# Mutating a nanobody against a Dactylosporangium response regulator

The target is a response regulator transcription factor from Dactylosporangium.

Target sequence (possibly a single domain): MNILTLPQRSASDLDHVTVLLVADGGRLMDLTRYLPQDWTVLRRTTPEPLVRDPDIVVLDDPGPRAVTAACLRHPASAIVVVLSPYSDHQEVVDVLEAGADACVRSNTTAVVAAHVEACRRRQAA

Starting nanobody, numbered sequentially rather than by an antibody scheme: QVQLVESGGGLVQPGGSLRLSCAASGFTIRKARMTWVRQAPGKGPEWIAVIHLDLVMHRTDSTKGRFTISRDNAKNTLYLQMTSLKPEDTALYYCAKRTPFFLSGPPFYRGPGTQVTVSS

Structure prediction before any mutation:
Amino acid sequence: MNILTLPQRSASDLDHVTVLLVADGGRLMDLTRYLPQDWTVLRRTTPEPLVRDPDIVVLDDPGPRAVTAACLRHPASAIVVVLSPYSDHQEVVDVLEAGADACVRSNTTAVVAAHVEACRRRQAA
Amino acid sequence: QVQLVESGGGLVQPGGSLRLSCAASGFTIRKARMTWVRQAPGKGPEWIAVIHLDLVMHRTDSTKGRFTISRDNAKNTLYLQMTSLKPEDTALYYCAKRTPFFLSGPPFYRGPGTQVTVSS
């Protein structure tokens, strides 16, 4: 059995973590405040290609097609979807099936940040 | 149990065509994020293209327009159609399945690969 790992993402000298936040609104605009200070948060309204893939992509209230598009644009990234706390179970299933690695139903930026850090720990393991 | 088996490689002249196949078992290919990767001796892995659901993104500029990823959900098989082959396309080609983080398992499963050699 051969396990394919992505090009190694070291948790040491290249562990400067980059988060791409894709959001139309401002409910997650303080995300940087709740993440480690040495992380970079880039905010965009669309999931544009970058010269280097971010480590994590956070999608604020995306439709499933936008989730899949982000997964393809950033194949090495962890994809975290944030939905309303009132989203139903089918919406969660839809975004997970579309390619999300995690789905957070919350309006609380600190909660979203905790899930982003958990995804980073999964990546680095 | 997830298994991936590639086939269709071989020796081909420059300008030729090949179609690589990746037979998948233990999961439904339609619902999985799948990719073709190639690795030439002494070089790192190079991602060619990624497919998930009904969307495709090509990842390697030198093969864009010449290589096409597709799948047949009824046969649970992934394909790479290769045309206008060049000596620099010589490599071991393998398919890979991504494991989303909410599931247990390695980040990717891959097959043993199929060798493509482009030489006069």

Nothing here is measured: all structures and binding outcomes are computed predictions.

## Variant 1: p.Arg30Ser/p.Arg59Lys

Q: What is the consequence of these mutations for binding?

A: Predicted binding is enhanced, and this variant becomes the running best. Binder position 30, in CDR1, has no stable contact either way. In CDR2, Lys59 keeps arginine's contacts with target Arg73 and Pro75, adds a hydrogen bond to the Leu72 backbone and gives up the salt bridge to Asp53. Binder His52 loses its bond to target Glu97. These mixed changes do not clearly explain the gain.

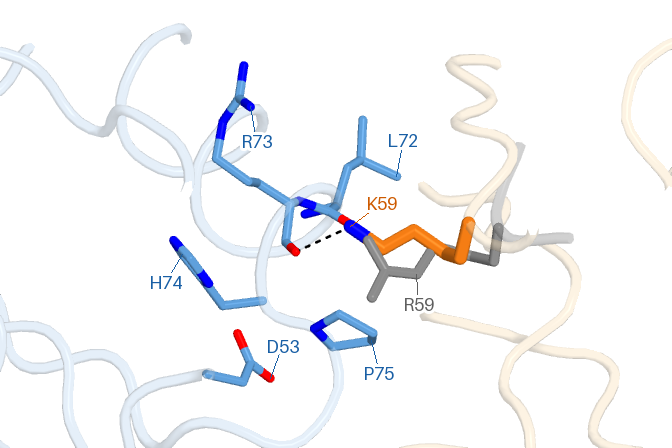
Close-up of p.Arg59Lys, old side chain gray and new orange, with target Asp53, Leu72, Arg73 and Pro75 in blue. These views use one predicted model apiece and draw its polar contacts as dashes; the discussion ignores those that don't recur across predictions.

## Variant 2: p.Val50Ala/p.Leu53Val/p.Ala96Thr/p.Pro106Leu

Q: If you tried these together, what would you anticipate?

A: A large predicted decline, so the running best stays. In CDR2, Ala50 only grazes target Leu72, where valine rested against both Leu72 and Pro75, and position 53 remains peripheral. In CDR3, Thr96 loses target Leu6, while Leu106 adds Thr5. Binder Phe101 also loses its backbone hydrogen bonds. Poorer hydrophobic packing may contribute, but no mutation is isolated.

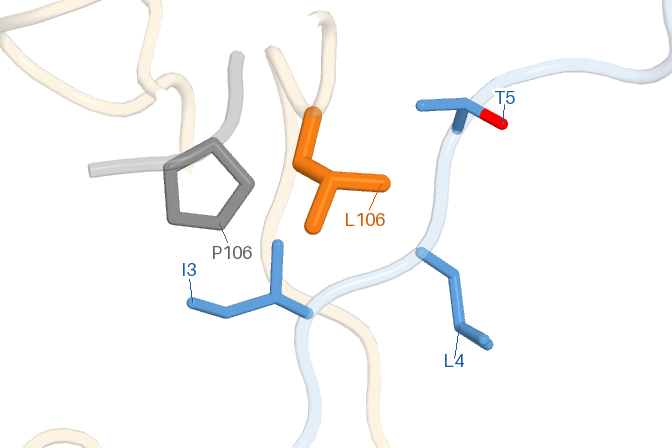
Binder p.Pro106Leu beside target Ile3, Leu4 and Thr5.

## Variant 3: p.Arg98Tyr

Q: How should this variant rank against the running best?

A: Far below it in predicted binding, so it is dropped. Binder Arg98, in CDR3, forms a salt bridge with target Asp101 and a hydrogen bond to the Ser77 backbone. Neutral tyrosine cannot form that bridge, and the nanobody can no longer be placed reliably, suggesting that arginine acts as an anchor.

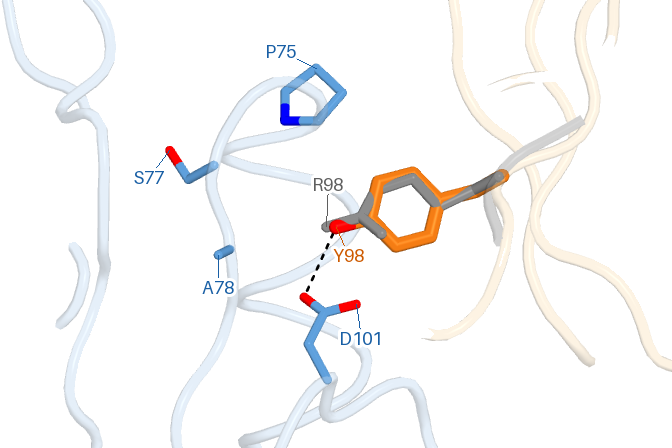
Binder p.Arg98Tyr with target Pro75, Ser77, Ala78 and Asp101.

## Variant 4: p.Arg33Gln/p.Leu53Val/p.Arg98Glu/p.Pro106Val

Q: What does this combination do to binding?

A: It severely impairs predicted binding and is discarded. Beforehand, binder Arg33 bonds to the backbone of target Cys71, binder Pro106 rests on target Ile3, and binder Leu53 makes only glancing contact. The new complex is too uncertain to interpret. Glu98 would put a negative charge near target Asp101, a plausible cause, though the other mutations may share the blame.

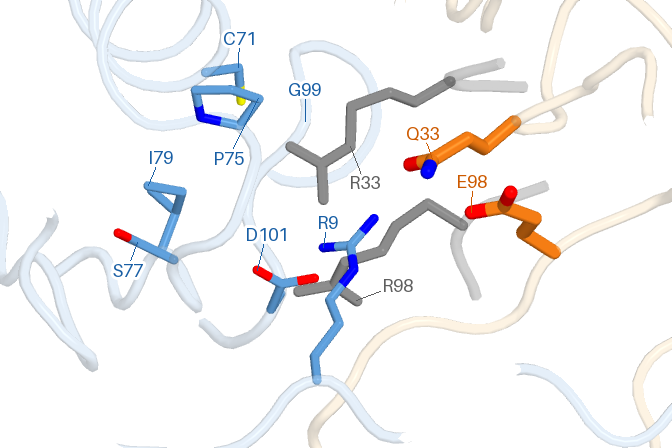
Binder p.Arg98Glu/p.Arg33Gln with target Cys71, Ser77, Gly99 and Asp101.

## Variant 5: p.Phe101Trp

Q: Would this mutation tighten or loosen the grip on the target?

A: It is predicted to loosen it greatly, so phenylalanine stays. Binder Phe101, in CDR3, sits among target Ala78, Asp101, Cys119, Arg122 and Gln123. Tryptophan preserves the backbone hydrogen bonds but loses Ala78 and Gln123. Its double ring is probably too bulky to settle into this site.

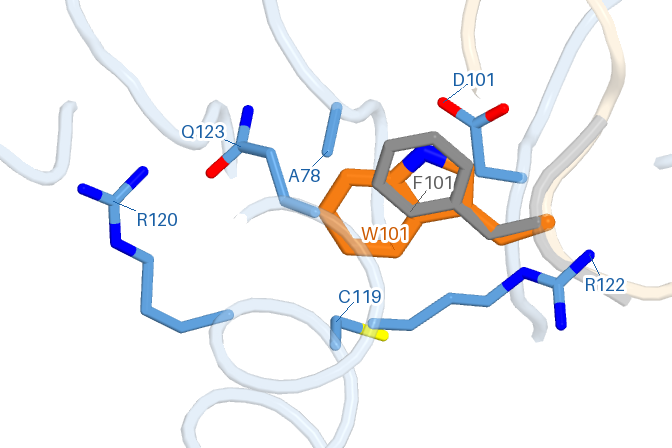
Binder p.Phe101Trp among target Ala78, Asp101, Cys119, Arg122 and Gln123.

## Variant 6: p.Met57Tyr

Q: How would you summarise the effect on binding?

A: Enhanced binding is predicted, and Tyr57 joins the running best. Like methionine, this CDR2 tyrosine lies against target Leu72 and Arg73, so its own contacts do not explain the gain. The benefit may be indirect: binder His52 now reaches target Leu72, and binder Lys59 forms a salt bridge with target Asp53.

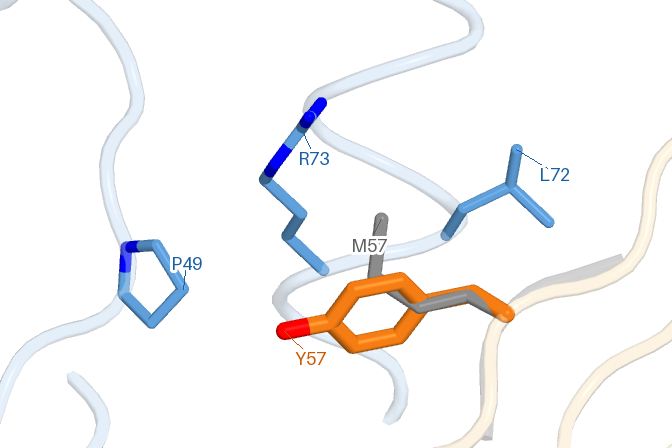
Binder p.Met57Tyr beside target Pro49, Leu72 and Arg73.

## Variant 7: p.Tyr57Trp/p.Phe102Tyr/p.Leu103His/p.Ser104Phe

Q: What outcome would you expect from this set?

A: A decline in predicted binding, and none is kept. Binder Trp57 meets the same target residues as tyrosine. In CDR3, Tyr102 gains a hydrogen bond to the backbone of target Leu96 but loses its packing against Asp101. Binder His103 retains a backbone bond to target Arg122, which binder Phe104 only brushes. The extra bulk seems to buy little.

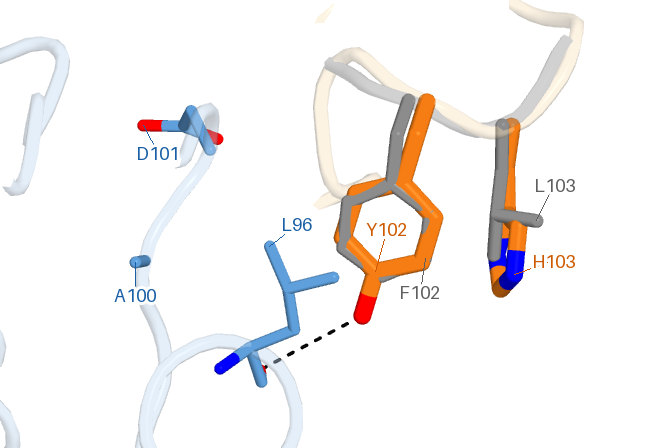
Binder p.Phe102Tyr/p.Leu103His with target Leu96, Ala100 and Asp101.

## Variant 8: p.Leu53Phe/p.Tyr57Phe/p.Phe101Leu/p.Pro107Asn

Q: Where does this variant stand against the running best?

A: Below it in predicted binding, so it is set aside. In CDR2, Phe53 loses target Ala98, while Phe57 keeps tyrosine's partners. In CDR3, Leu101 loses target Cys119 and Arg122, although Asn107 gains a bond to the target's Gln123 backbone. Binder His52 and Leu103 also lose hydrogen bonds. With losses in both loops, no single mutation can be blamed.

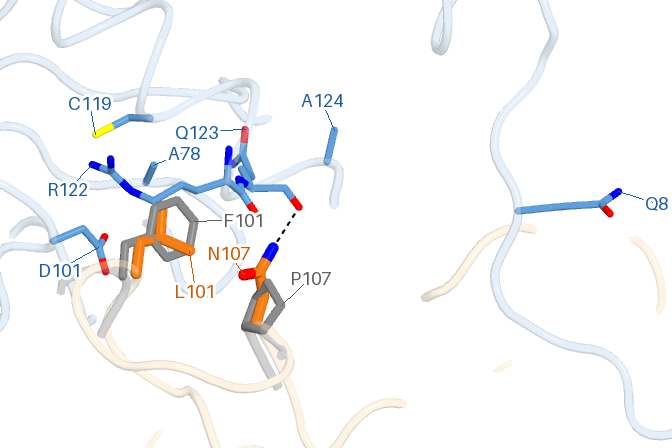
Binder p.Phe101Leu/p.Pro107Asn with target Ala78, Asp101, Cys119, Arg122 and Gln123.

## Variant 9: p.Phe101Leu/p.Phe108Asp

Q: What does this pair do to binding?

A: It sharply impairs modelled binding and is not carried forward. Binder Leu101 keeps its backbone bonds but packs against only target Asp101 and Gln123. Binder Asp108, also in CDR3, still meets target Leu6, but now presents a carboxylate to a hydrophobic side chain. That mismatch is probably costly, although it is not tested alone.

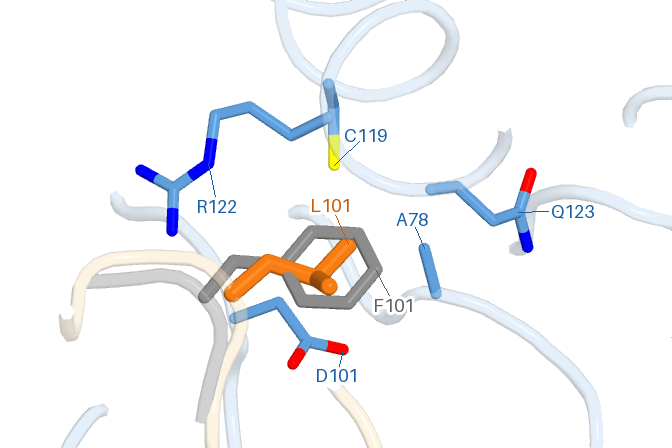
Binder p.Phe101Leu among target Ala78, Asp101, Cys119, Arg122 and Gln123.

## Variant 10: p.Arg33Ile/p.Phe108Met

Q: Would these mutations tighten or loosen the grip?

A: The prediction is a much looser grip, leaving the running best unchanged. In CDR1, Ile33 still touches target Cys71, but its nonpolar side chain cannot replace arginine's hydrogen bond. Binder Met108 leaves target Leu6 and merely skims Pro75, and binder Tyr109 loses target Ile3. Either mutation could be responsible.

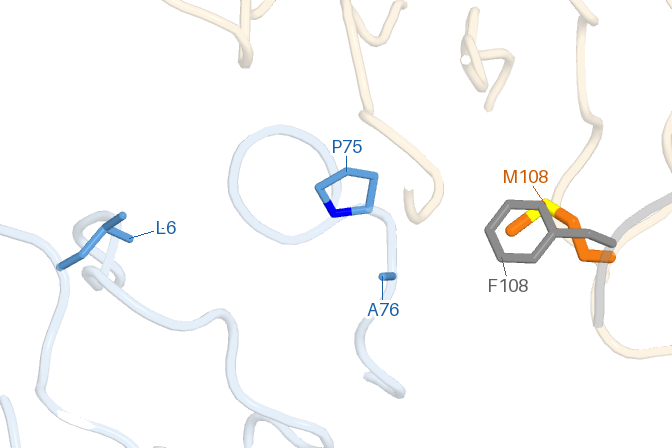
Binder p.Phe108Met with target Leu6, Pro75 and Ala76.

## Variant 11: p.Ile29Phe/p.Leu55Met/p.Phe101Leu/p.Pro107Leu

Q: What is the binding consequence of this combination?

A: Computed binding is enhanced, and all four mutations enter the running best. In CDR2, Leu55 reached only target Leu72, whereas the longer, flexible Met55 lies along the helix at Arg65, Thr68, Ala69 and Leu72. Binder Asp54 gains a salt bridge to target Arg65, and binder Arg33 and His52 add bonds to the target backbone.

Binder Phe29 makes no stable contact, and Leu107 scarcely reaches target Ala76. Binder Leu101 gives up target Cys119 and the backbone bond to Arg122. Better coverage of the helix is a plausible explanation, but the credit belongs to the group.

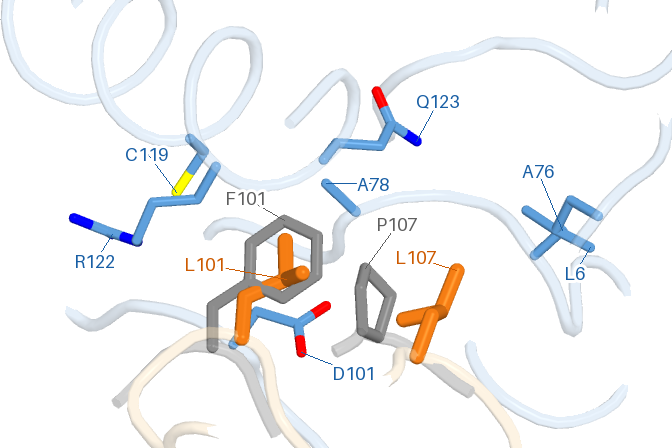
Binder p.Phe101Leu/p.Pro107Leu with target Ala76, Ala78, Asp101, Arg122 and Gln123.

## Variant 12: p.Lys31Ala/p.Phe102Val

Q: If you tried this pair, what would you anticipate?

A: A predicted decline, so neither is retained. In CDR1, Ala31 loses only a faint contact with target Glu97. Binder Phe102 rests against target Leu96 and Asp101, whereas valine just grazes Asp101 and Arg122. The shorter side chain probably cannot cover this patch, making it the likelier cause.

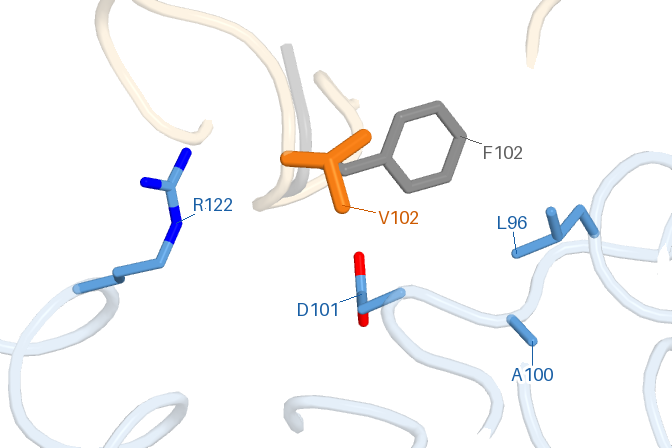
Binder p.Phe102Val beside target Leu96, Ala100, Asp101 and Arg122.

## Variant 13: p.Arg98Lys

Q: How should this variant rank against the running best?

A: Far below it in the prediction, so arginine stays. Lysine keeps the salt bridge to target Asp101 and the bond to the Ser77 backbone, but loses the bond to Pro75. Contacts shift elsewhere too, with CDR2 losing its hold on target Arg65. Positive charge alone appears insufficient: arginine's broad guanidinium group can probably link several acceptors in a way lysine cannot.

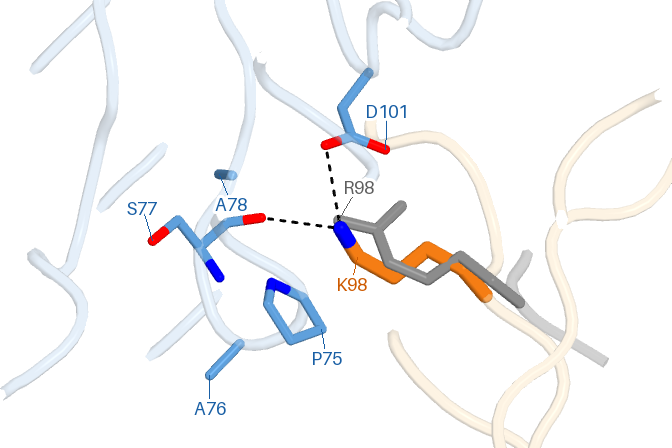
Binder p.Arg98Lys with target Pro75, Ser77 and Asp101.

## Variant 14: p.Tyr57Glu

Q: What does this mutation do to binding?

A: It leaves predicted binding about the same, and the running best keeps tyrosine. Glutamate still lies against target Leu72 and Arg73 and adds a salt bridge to Arg73. Meanwhile, binder Lys59 trades its bridge to target Asp53 for a bond to the Leu72 backbone, and binder Met55 loses target Leu72. The gains and losses may cancel.

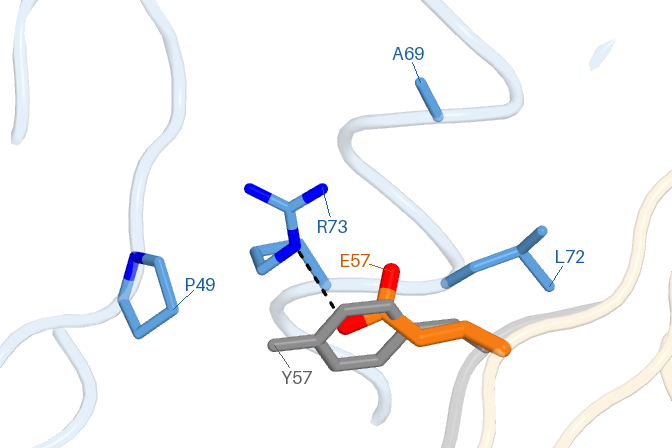
Binder p.Tyr57Glu beside target Pro49, Ala69, Leu72 and Arg73.

## Variant 15: p.Arg33Ser/p.His52Leu/p.Phe102Lys/p.Tyr109Val

Q: Would this set tighten or loosen the grip?

A: It is expected to loosen it greatly and is rejected. No dependable complex emerges, so only the old contacts offer clues. Binder Arg33 bonds to the target backbone at Cys71 and Gly99, and binder His52 does so at Glu97 and Ala98. Serine is probably too short to substitute, and leucine's side chain cannot hydrogen-bond. Binder Lys102 puts a charge in place of the ring covering target Leu96, while binder Tyr109 had little contact to lose.

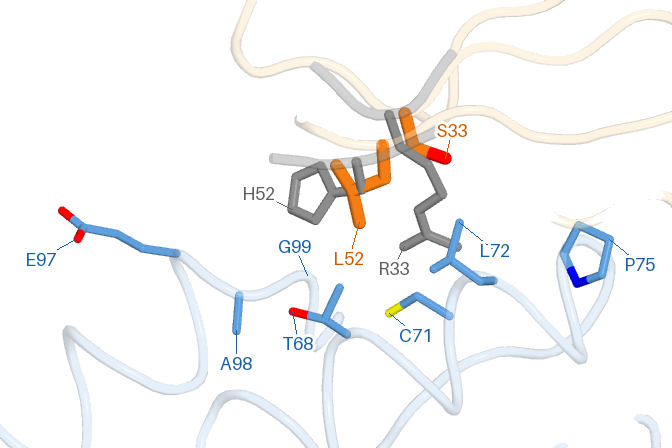
Binder p.His52Leu/p.Arg33Ser with target Thr68, Cys71, Glu97, Ala98 and Gly99.

## Variant 16: p.Val50Ile/p.Leu101Thr

Q: How would you summarise this pair's effect?

A: Predicted binding is reduced, and the running best stands. Binder Ile50 keeps valine's contacts with target Leu72 and Pro75. Binder Thr101 retains the backbone bond to target Asp101 but loses Ala78 and Arg122. Smaller, more polar threonine may underfill the site, though a cost from isoleucine cannot be excluded.

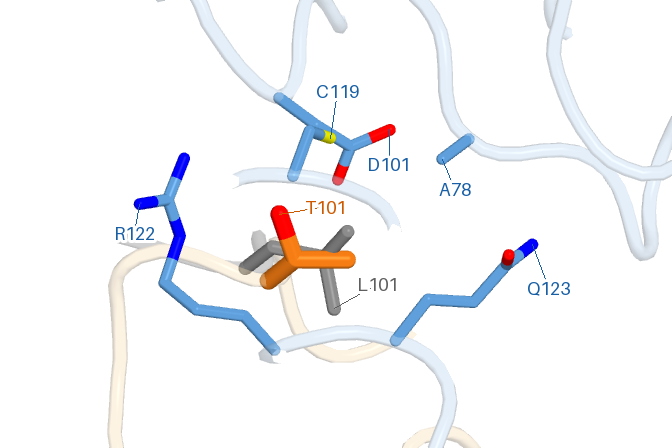
Binder p.Leu101Thr among target Ala78, Asp101, Arg122 and Gln123.

## Variant 17: p.Met55Leu/p.Tyr57Met/p.Lys59Arg/p.Leu101Phe

Q: What would you anticipate from restoring these starting residues?

A: A large decline in predicted binding, so they are not adopted. Binder Met57 and Arg59 keep the existing contacts, and Phe101 regains target Cys119 and the backbone bond to Arg122. However, binder Leu55 reaches only target Thr68, binder Asp54 loses its salt bridge, and binder Arg33 and Arg98 lose bonds to target Gly99 and Pro75, respectively. These losses appear to outweigh the gains around target Arg122.

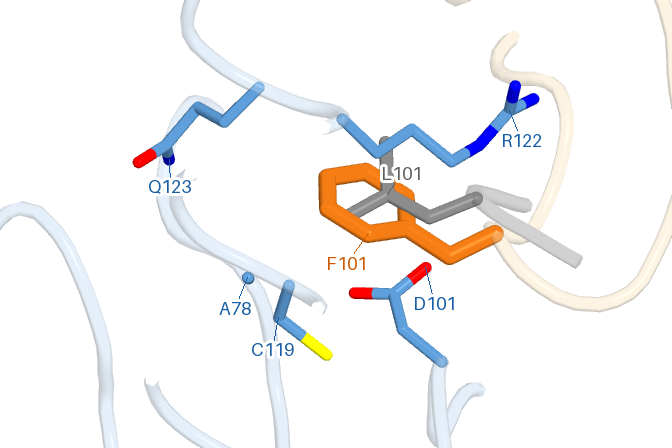
Binder p.Leu101Phe among target Ala78, Asp101, Cys119, Arg122 and Gln123.

## The final design

Variant 11 is the overall best and is predicted to bind far better than the starting nanobody, with a confidently modelled interface. It carries p.Ile29Phe/p.Arg30Ser/p.Leu55Met/p.Met57Tyr/p.Arg59Lys/p.Phe101Leu/p.Pro107Leu.

Final sequence: QVQLVESGGGLVQPGGSLRLSCAASGFTFSKARMTWVRQAPGKGPEWIAVIHLDMVYHKTDSTKGRFTISRDNAKNTLYLQMTSLKPEDTALYYCAKRTPLFLSGPLFYRGPGTQVTVSS

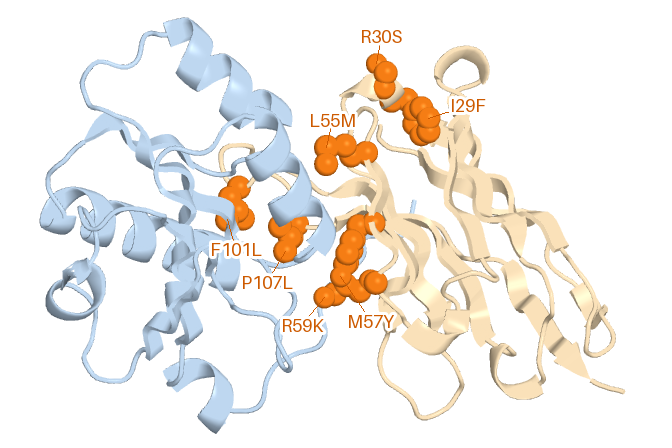
The whole final complex, target pale blue and binder pale orange, with side chains that differ from the start as orange spheres.

## What this target wants from a binder

In CDR3, the predictions most clearly favor Arg98, which joins target Asp101 to the backbone at Pro75 and Ser77; even lysine is a poor substitute. Binder position 101 suits leucine or phenylalanine, while tryptophan seems too large and threonine possibly too small. Evidence from combined mutations also favors binder Phe102 against target Leu96 and binder Phe108 against target Leu6, so small or charged replacements are best avoided there.

In CDR2, the favored arrangement lays Met55 along the target helix from Arg65 to Leu72, with binder Asp54 and Lys59 pairing with target Arg65 and Asp53, respectively. At binder position 57, tyrosine outperforms methionine, and glutamate does about as well as tyrosine. Binder Val50 and framework Trp47 supply hydrophobic packing around target Pro75.

Finally, the predictions favor keeping binder Arg33 and His52, which hydrogen-bond to the target backbone, although neither is mutated alone.